# Mutations in a minibinder against a bacterial DUF4347 domain-containing protein

The starting design is a 65-residue helical minibinder that rests its second and third helices against a bacterial DUF4347 domain-containing protein. All structures and binding effects described here are computed by a model, and none comes from a laboratory measurement.

Target sequence: MSINRDLAHLLVLPEDQANASIVNGFLLHPQLRAKSIQVLPNAGGWKKVVEKFKKTHISKMQQNPLTQMVLLIDFDNRDDRLEHINNQIPDDLKDRVFILGVFNEPEKLKGCLRKNFEAIGEELAANCASNTDELWRHDLLRHNQDELKRMTTSVKPFLFIQNN

Starting design: MSDEEINALAKALVEKFFGDEEYSEENFSAFWKVWADMFEGAKSKEDKQTLLRLLEQFGKEATKR

Co-folded model of the target and the binder:
């Protein structure tokens, strides 16, 4: 069965392969429902992520209220990147689109942690599954806290198998 | 599986799901359905990691058309 568009589901559009490799590690978590998520081919740049979102996904999401979407991009040390991208999201989709990423770039985070991208993704997923945020508080990731809170409410219930 | 075997399988799967067509979200989603079933059914981390390599190569092959 394909990703079931009749049930709540998450699309992830990564900027590049490094970001996609982090998501690959995230997918390895045993409690993750792999049928509730689809990782799209990487777009090849943060502007191309936004372009692909606008050209292809806005209209599809407006026609299917069960679709949630992550734009996974490098912030390139810019404090204004989140707001810049948010301004391009239609108001009726803002509750279902999330902008996440490393504040600099994934290679910087990998260097700081001395872990490969897959291991980083696994640890990020473990934090989410256990309702902790230790790695998410890293200086290069802590700007994601507001999005993480929103996703804990809107996405986690369908993305992870819940333990009572 | 070796890298060569994964690359060959990815190319065969792109041919199966896309044929002569260019990349489409619908055809990629059809592949994802099959892949996700295999991924959830895999019993070892090593097998899941092999499936992630297959996914990566499939995406590369699908998007260069």
């Amino acid at each position: 069965m394909s990703i079931n568009r009749d049930l709540a589901h998450l699309l992830v559009l990564p900027e590049d392969q490094a970001n996609a490799s982090i998501v690959n590690g995230f997918l390895l978590h045993p409690q993750l429902r792999a049928k509730s998520i689809q990782v799209l081919p990487n777009a090849g740049g943060w502007k191309k992520v936004v372009e692909k979102f606008k050209k292809t996904h806005i209209s599809k999401m407006q026609q299917n209220p069960l679709t949630q979407m992550v734009l996974l991009i490098d912030f390139d040390n810019r404090d204004d990147r989140l707001e810049h991208i948010n301004n391009q999201i239609p108001d009726d989709l803002k509750d279902r689109v999330f902008i996440l990423g490393v504040f600099n770039e994934p290679e910087k985070l990998k260097g700081c942690l001395r872990k490969n991208f897959e291991a980083i993704g696994e640890e990020l997923a473990a934090n989410c599954a256990s309702n902790t945020d230790e790695l998410w508080r890293h200086d290069l990731l802590r700007h994601n806290q507001d999005e993480l809170k929103r996703m804990t409410t809107s996405v986690k219930p369908f993305l992870f198998i819940q333990n009572n | 599986m070796s890298d060569e075997e994964i690359n060959a399988l990815a190319k065969a799967l792109v041919e199966k799901f896309f044929g002569d067509e260019e990349y489409s979200e619908e055809n990629f989603s059809a592949f994802w359905k099959v892949w996700a079933d295999m991924f959830e059914g895999a019993k070892s981390k090593e097998d899941k990691q092999t499936l992630l390599r297959l996914l990566e190569q499939f995406g590369k092959e699908a998007t260069k058309r």

Binder helix 2 lies along the target strand Ile37–Val39, where binder Trp32 packs and hydrogen-bonds to the backbone. On the same helix, Glu25, Glu26 and Asp37 form salt bridges with target Lys52, Lys60 and Lys35, respectively. Binder Phe39 and the helix 3 residues Lys48, Gln49 and Leu52 gather around target Leu28, while binder Lys45 pairs with target Glu122.

Each step is compared with its parent, the best design up to that point, and mutations are carried forward only when they improve on it.

## Step 1: Glu25Ser and Trp32Gln

Together, Glu25Ser and Trp32Gln in helix 2 are predicted to impair binding. Ser25 trades the salt bridge with target Lys52 for a hydrogen bond to target Lys60. Gln32 touches only Gln38 of the target, whereas tryptophan spans Ile37 to Val39 and bonds to the Ile37 backbone. Either loss could contribute.

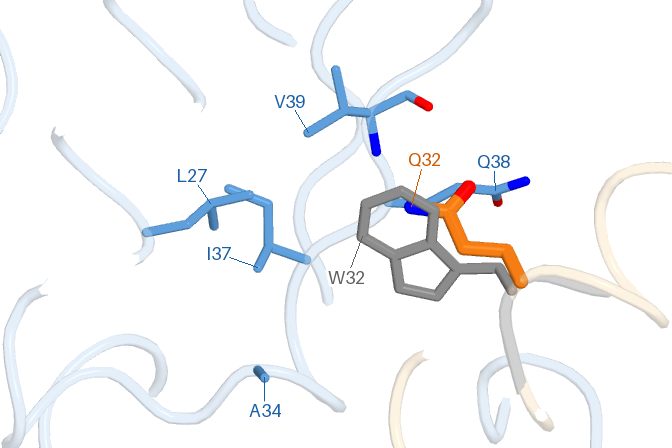
Trp32Gln beside target Ile37, Gln38 and Val39, with the old side chain gray, the new one orange and target residues blue. Only one of the repeated predictions is pictured each time, with dashes for its possible hydrogen bonds; the text counts only contacts that most of the models share.

## Step 2: Trp32Gln and Ala36Ile

Pairing Trp32Gln with Ala36Ile, a helical turn away, is disfavored by the calculation. Gln32 hydrogen-bonds to target Gln38 but again gives up Ile37 and Val39. Ile36 reaches the same target residues as alanine, Ala34 and Lys35. The missing aromatic ring is a plausible cause in both steps, although Trp32Gln is not tested alone.

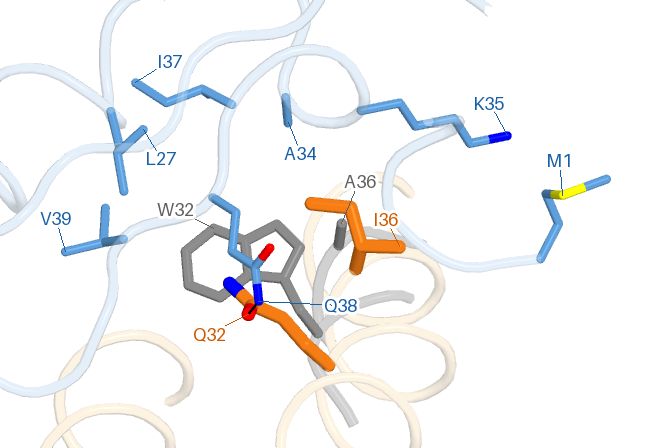
Trp32Gln and Ala36Ile with target Ala34, Lys35 and Ile37–Val39.

## Step 3: Phe39Leu and Leu52Phe

Phe39Leu in helix 2 and Leu52Phe in helix 3 leave predicted binding about the same. Leu39 keeps target Leu28 but releases Leu27, which binder Trp32 and Trp35 now touch. Phe52 adds target Glu118 to the existing contacts with Asn24 and Leu28. This repacking may offset losses elsewhere, including the salt bridge from binder Asp37 to target Lys35.

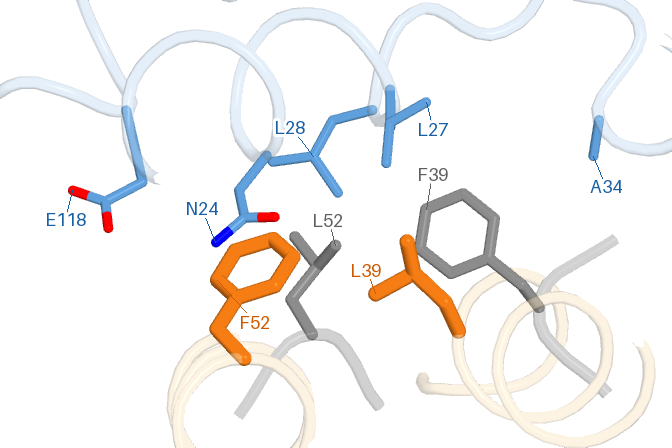
Phe39Leu and Leu52Phe near target Asn24, Leu27, Leu28 and Glu118.

## Step 4: Glu40Tyr

With Glu40Tyr in helix 2, the design is less likely to bind, by the model. Glutamate packs against target Ala34 and Lys35 and hydrogen-bonds to their backbone; tyrosine keeps only the packing with Ala34. Binder Trp32 also loses its hold on target Ile37, suggesting that the bulky ring disturbs the seating of the helix.

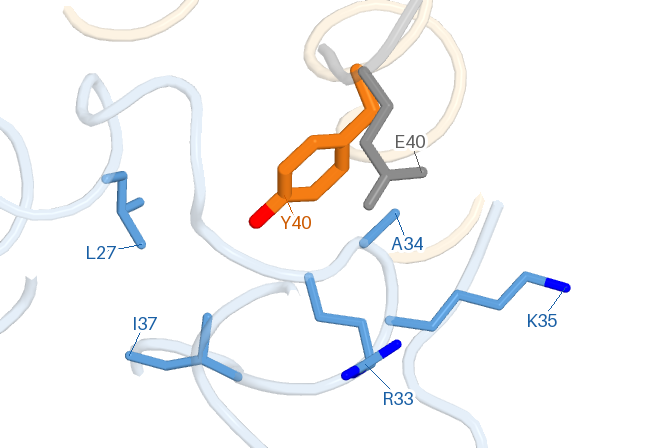
Glu40Tyr with target Ala34, Lys35 and Ile37.

## Step 5: Glu40Val

Glu40Val, at the same site, has little predicted effect. Valine also forfeits the backbone hydrogen bonds, but it rests against target Lys35 and leaves the contacts of binder Trp32 intact. The glutamate's backbone bonds therefore seem dispensable in this parent, and the tyrosine penalty more likely reflects size. The starting design remains the parent.

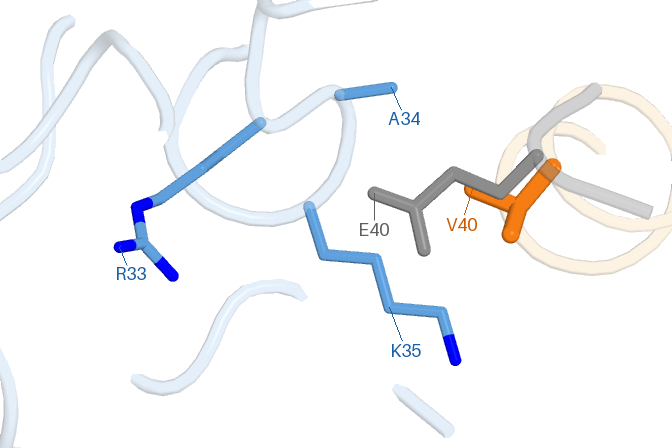
Glu40Val next to target Arg33, Ala34 and Lys35.

## Step 6: Ser29Leu and Trp32Tyr

The helix 2 mutations Ser29Leu and Trp32Tyr are predicted to improve binding, and both are carried forward. Leu29 exchanges a hydrogen bond to target Gln38 for packing against target Arg5. Tyr32 hydrogen-bonds to the target backbone at Val39 as well as Ile37, and also reaches Ile3. A hydroxyl can both donate and accept hydrogen bonds, which may suit an exposed strand better than the donor-only nitrogen of tryptophan. Binder Glu40 meanwhile switches from a backbone bond to a salt bridge with target Lys35. This step alone cannot divide the credit.

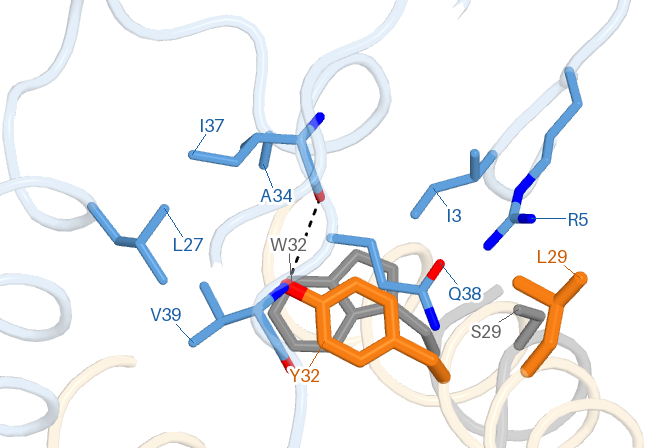
Ser29Leu and Trp32Tyr with target Ile3, Arg5 and Ile37–Val39.

## Step 7: Lys33Arg

The calculation favors Lys33Arg in helix 2, and this variant becomes the parent. Like lysine, the arginine lies against target Ser2, but it adds a backbone hydrogen bond there. Elsewhere, binder Glu25 gains a salt bridge with target Lys60 while leaving Thr56, and binder Leu29 meets target Gln38. The benefit may be spread across these adjustments.

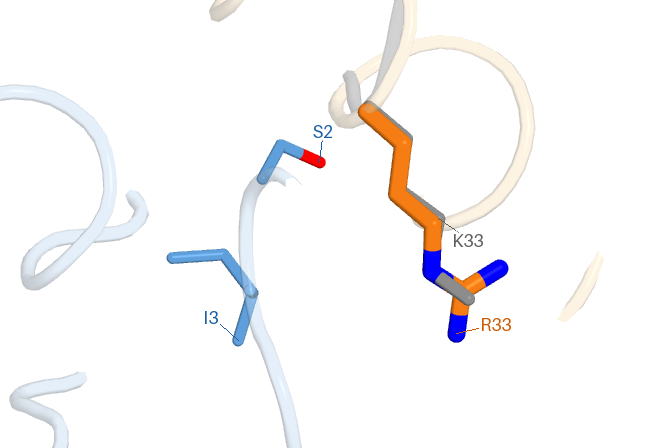
Lys33Arg beside target Ser2 and Ile3.

## Step 8: Asp37Asn and Glu40Asn

For Asp37Asn with Glu40Asn, the predicted effect is strongly negative. In the parent, both helix 2 carboxylates form salt bridges with target Lys35, which neutral amides cannot reproduce. The model finds no reliable placement for this variant, so its contacts cannot be described. Loss of charge pairing is a likely explanation, with the share of each mutation unresolved.

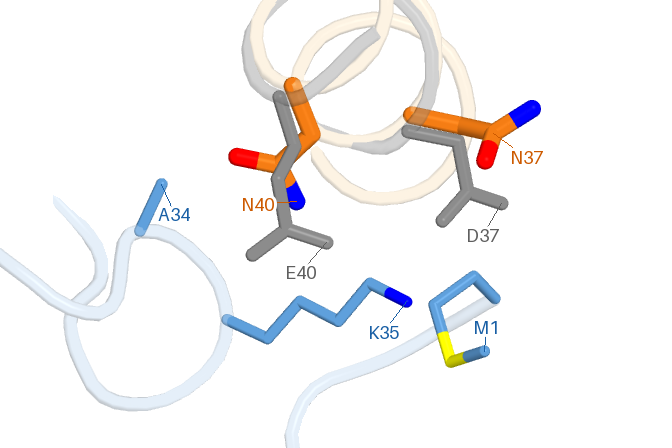
Asp37Asn and Glu40Asn with target Ala34 and Lys35.

## Step 9: Lys45Ala

Lys45Ala in helix 3 makes the design far less likely to bind, by the model. Alanine has neither the reach nor the charge for the parent's salt bridge with target Glu122, and the binder's position becomes uncertain. This ion pair appears to anchor helix 3.

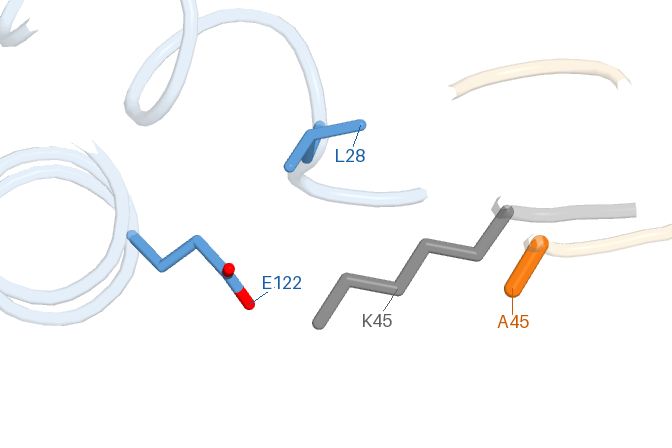
Lys45Ala with target Leu28 and Glu122.

## Step 10: Gly59Tyr

The helix 3 variant Gly59Tyr is predicted to bind worse. Glycine only grazes target Pro41, whereas tyrosine lies against Val39, Leu40 and Pro41 and hydrogen-bonds to the Val39 backbone. These added contacts do not explain the result. Binder Glu25 loses a hydrogen bond to target His57, and binder Leu29 moves from target Gln38 to Arg5, so accommodating the ring may carry a cost elsewhere.

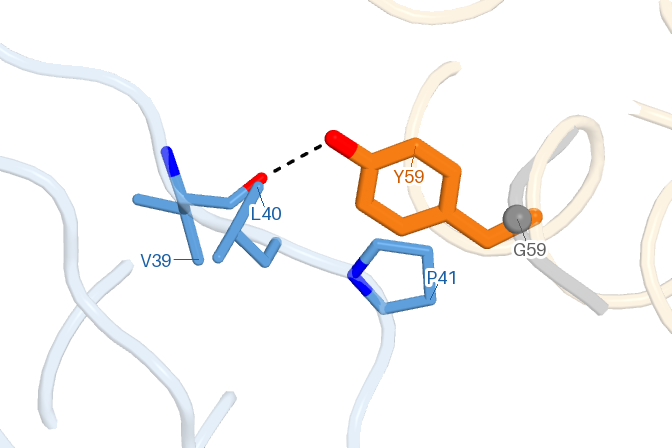
Gly59Tyr near target Val39, Leu40 and Pro41.

## Step 11: Glu40Lys

Glu40Lys is heavily disfavored by the calculation. It replaces a salt-bridge partner of target Lys35 with another positive charge, and no dependable bound arrangement emerges. Since neutral valine is tolerated here in the starting design, repulsion is a likelier cause than loss of the acid alone, although the parents differ.

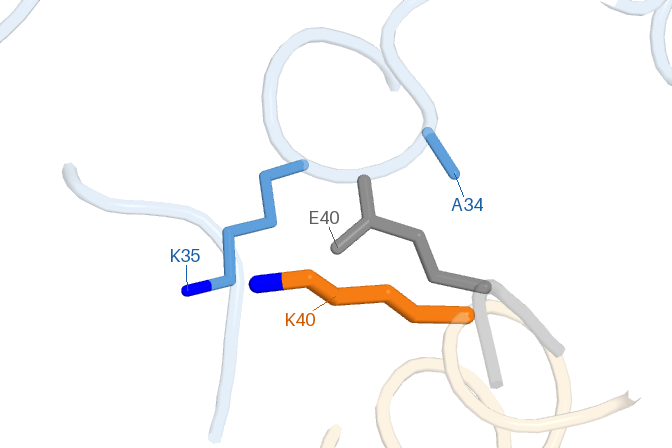
Glu40Lys with target Ala34 and Lys35.

## Step 12: Phe28Tyr

Phe28Tyr in helix 2 has a positive predicted effect and gives the new parent. The ring stays against target Leu40 and Pro41, and the residue gains a hydrogen bond to the backbone of target Val39. The added hydroxyl apparently satisfies a polar group on the strand without sacrificing existing packing.

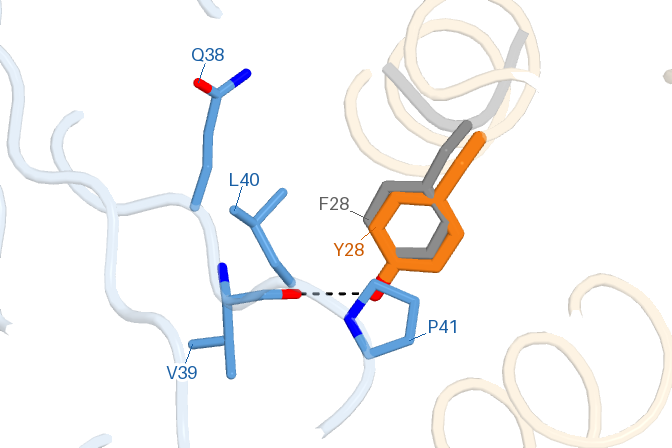
Phe28Tyr beside target Val39, Leu40 and Pro41.

## Step 13: Glu56Asp

Shortening a helix 3 side chain with Glu56Asp is neutral in the calculation, so the parent stays. Glutamate rests against target Gln17, while aspartate hydrogen-bonds to Gln17 and Asn24. Binder Leu52 also picks up target Leu27. The new polar bonds may do little more than replace bonds to water.

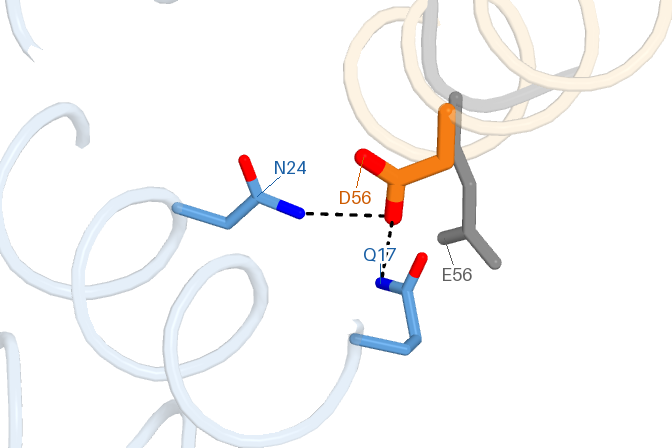
Glu56Asp with target Gln17 and Asn24.

## Step 14: Tyr28Phe and Glu56Asp

Combining Tyr28Phe with Glu56Asp yields a design about as likely to bind as the parent, by the model. Phe28 keeps target Leu40 and Pro41 but loses the Val39 backbone bond, and Asp56 again bonds to target Gln17 and Asn24. Binder Glu25 loses its salt bridge with target Lys52. Steps 12 and 13 would suggest a net penalty, so either the effects are not additive or the hydroxyl's advantage is modest. The parent keeps Tyr28 and Glu56.

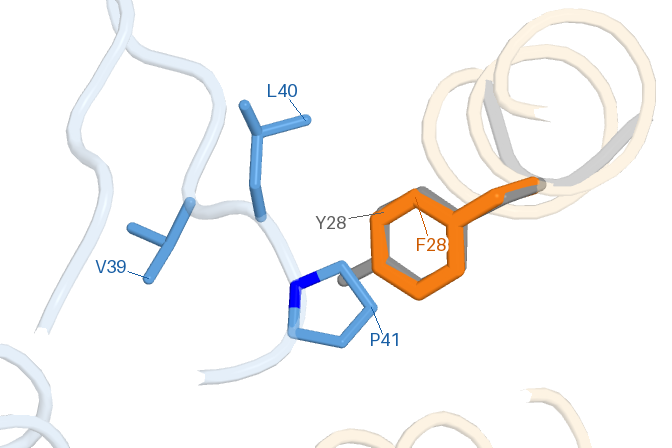
Tyr28Phe beside target Val39, Leu40 and Pro41.

## Step 15: Tyr32Trp

Restoring the starting residue with Tyr32Trp is predicted to impair binding severely. Tryptophan still covers target Ile37 to Val39 and bonds to the Ile37 backbone, but the Val39 hydrogen bond and the Ile3 contact disappear. This mutation isolates position 32 and supports tyrosine as a major contributor in step 6. Aromatic bulk alone seems unable to replace it.

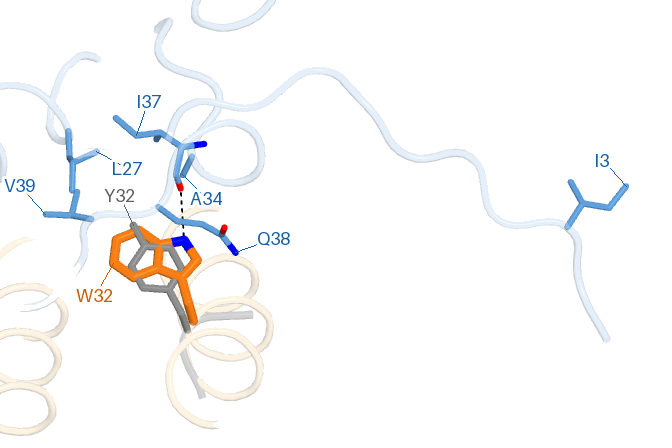
Tyr32Trp with target Ile3 and Ile37–Val39.

## Step 16: Glu56Gln

Predicted binding is essentially unchanged by Glu56Gln, which is not retained. Glutamine maintains the packing against target Gln17 and adds a hydrogen bond to it. Binder Leu52 gains target Leu27 as binder Phe39 loses target Leu28. With glutamate, aspartate and glutamine performing alike, this helix 3 site appears not to need a charge.

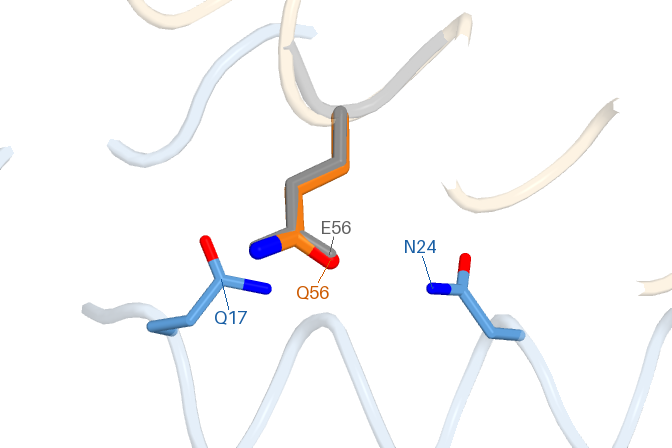
Glu56Gln near target Gln17 and Asn24.

## Step 17: Phe39Tyr

Phe39Tyr in helix 2 is neither favored nor disfavored by the calculation, and the parent stands. Phenylalanine contacts target Leu27, Leu28 and Ala34. Tyrosine gives up Leu28 and hydrogen-bonds to the Leu27 backbone, so the polar gain may simply balance the lost packing.

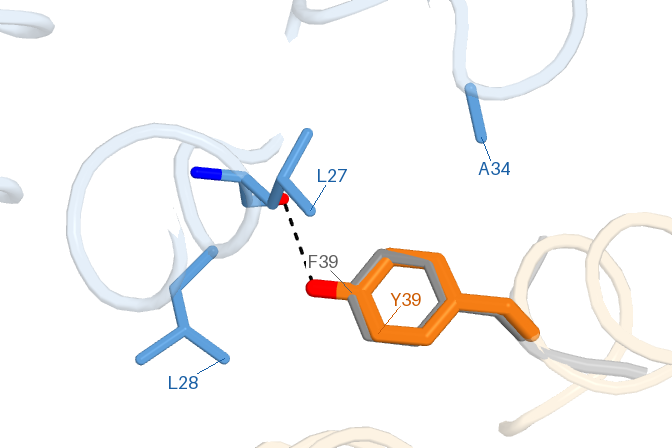
Phe39Tyr with target Leu27, Leu28 and Ala34.

## Step 18: Phe39Val and Lys48Phe

With Phe39Val in helix 2 and Lys48Phe in helix 3, the design is predicted to bind far worse. Both parent residues lean on target Leu28, and the model cannot place the variant with confidence. Valine may be too short to cover this hydrophobic patch, or a rigid ring at position 48 may crowd it; the step does not separate these possibilities.

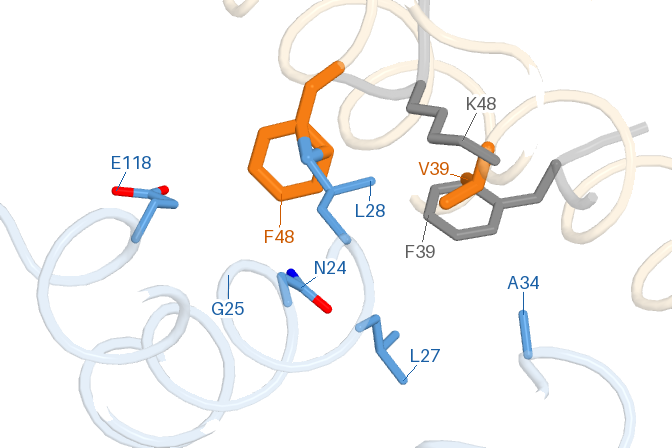
Phe39Val and Lys48Phe with target Leu27, Leu28, Ala34 and Glu118.

## Combined mutations: Phe28Tyr, Ser29Leu, Trp32Tyr and Lys33Arg

The best design overall is the one from step 12. It is predicted to bind far better than the starting design, and its interface is modelled with confidence.

Final design: MSDEEINALAKALVEKFFGDEEYSEENYLAFYRVWADMFEGAKSKEDKQTLLRLLEQFGKEATKR

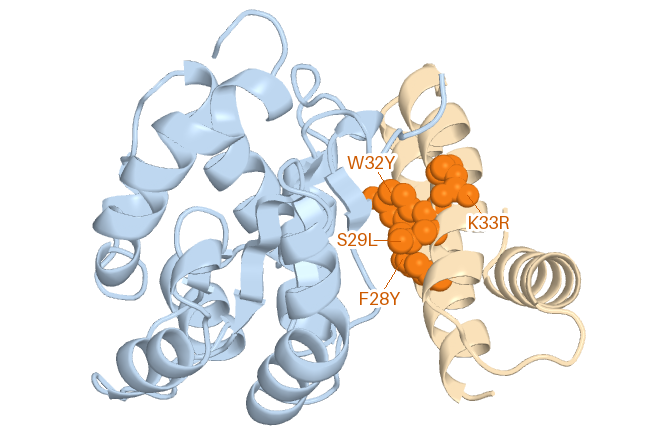
The final complex, with the target pale blue, the binder pale orange and side chains that differ from the start as orange spheres.

## What the predictions favor

The predictions favor a binder helix that presents tyrosines to the target's Ile37–Val39 backbone. Binder position 32 is the clearest case, with tyrosine well ahead of tryptophan, while the preference for tyrosine at 28 is less firm. Arginine is favored over lysine at 33. Leu29 belongs to the best design, but its own contribution is unresolved.

Complementary charges flank this core: binder Asp37 and Glu40 face target Lys35, and binder Lys45 faces target Glu122. The target's Leu27–Leu28 patch is suited by sizeable hydrophobic side chains at binder positions 39 and 52, with tyrosine also tolerated at 39. Position 56 accepts each polar residue tried.

The calculations argue most strongly against returning to tryptophan at 32, neutralizing 37 and 40 together, placing lysine at 40, truncating Lys45, or combining Val39 with Phe48. They also disfavor tyrosine at 40 or 59 and both variants carrying Gln32. Added hydrogen bonds appear most useful where they engage the target's strand backbone while leaving the surrounding packing and charge pairs in place.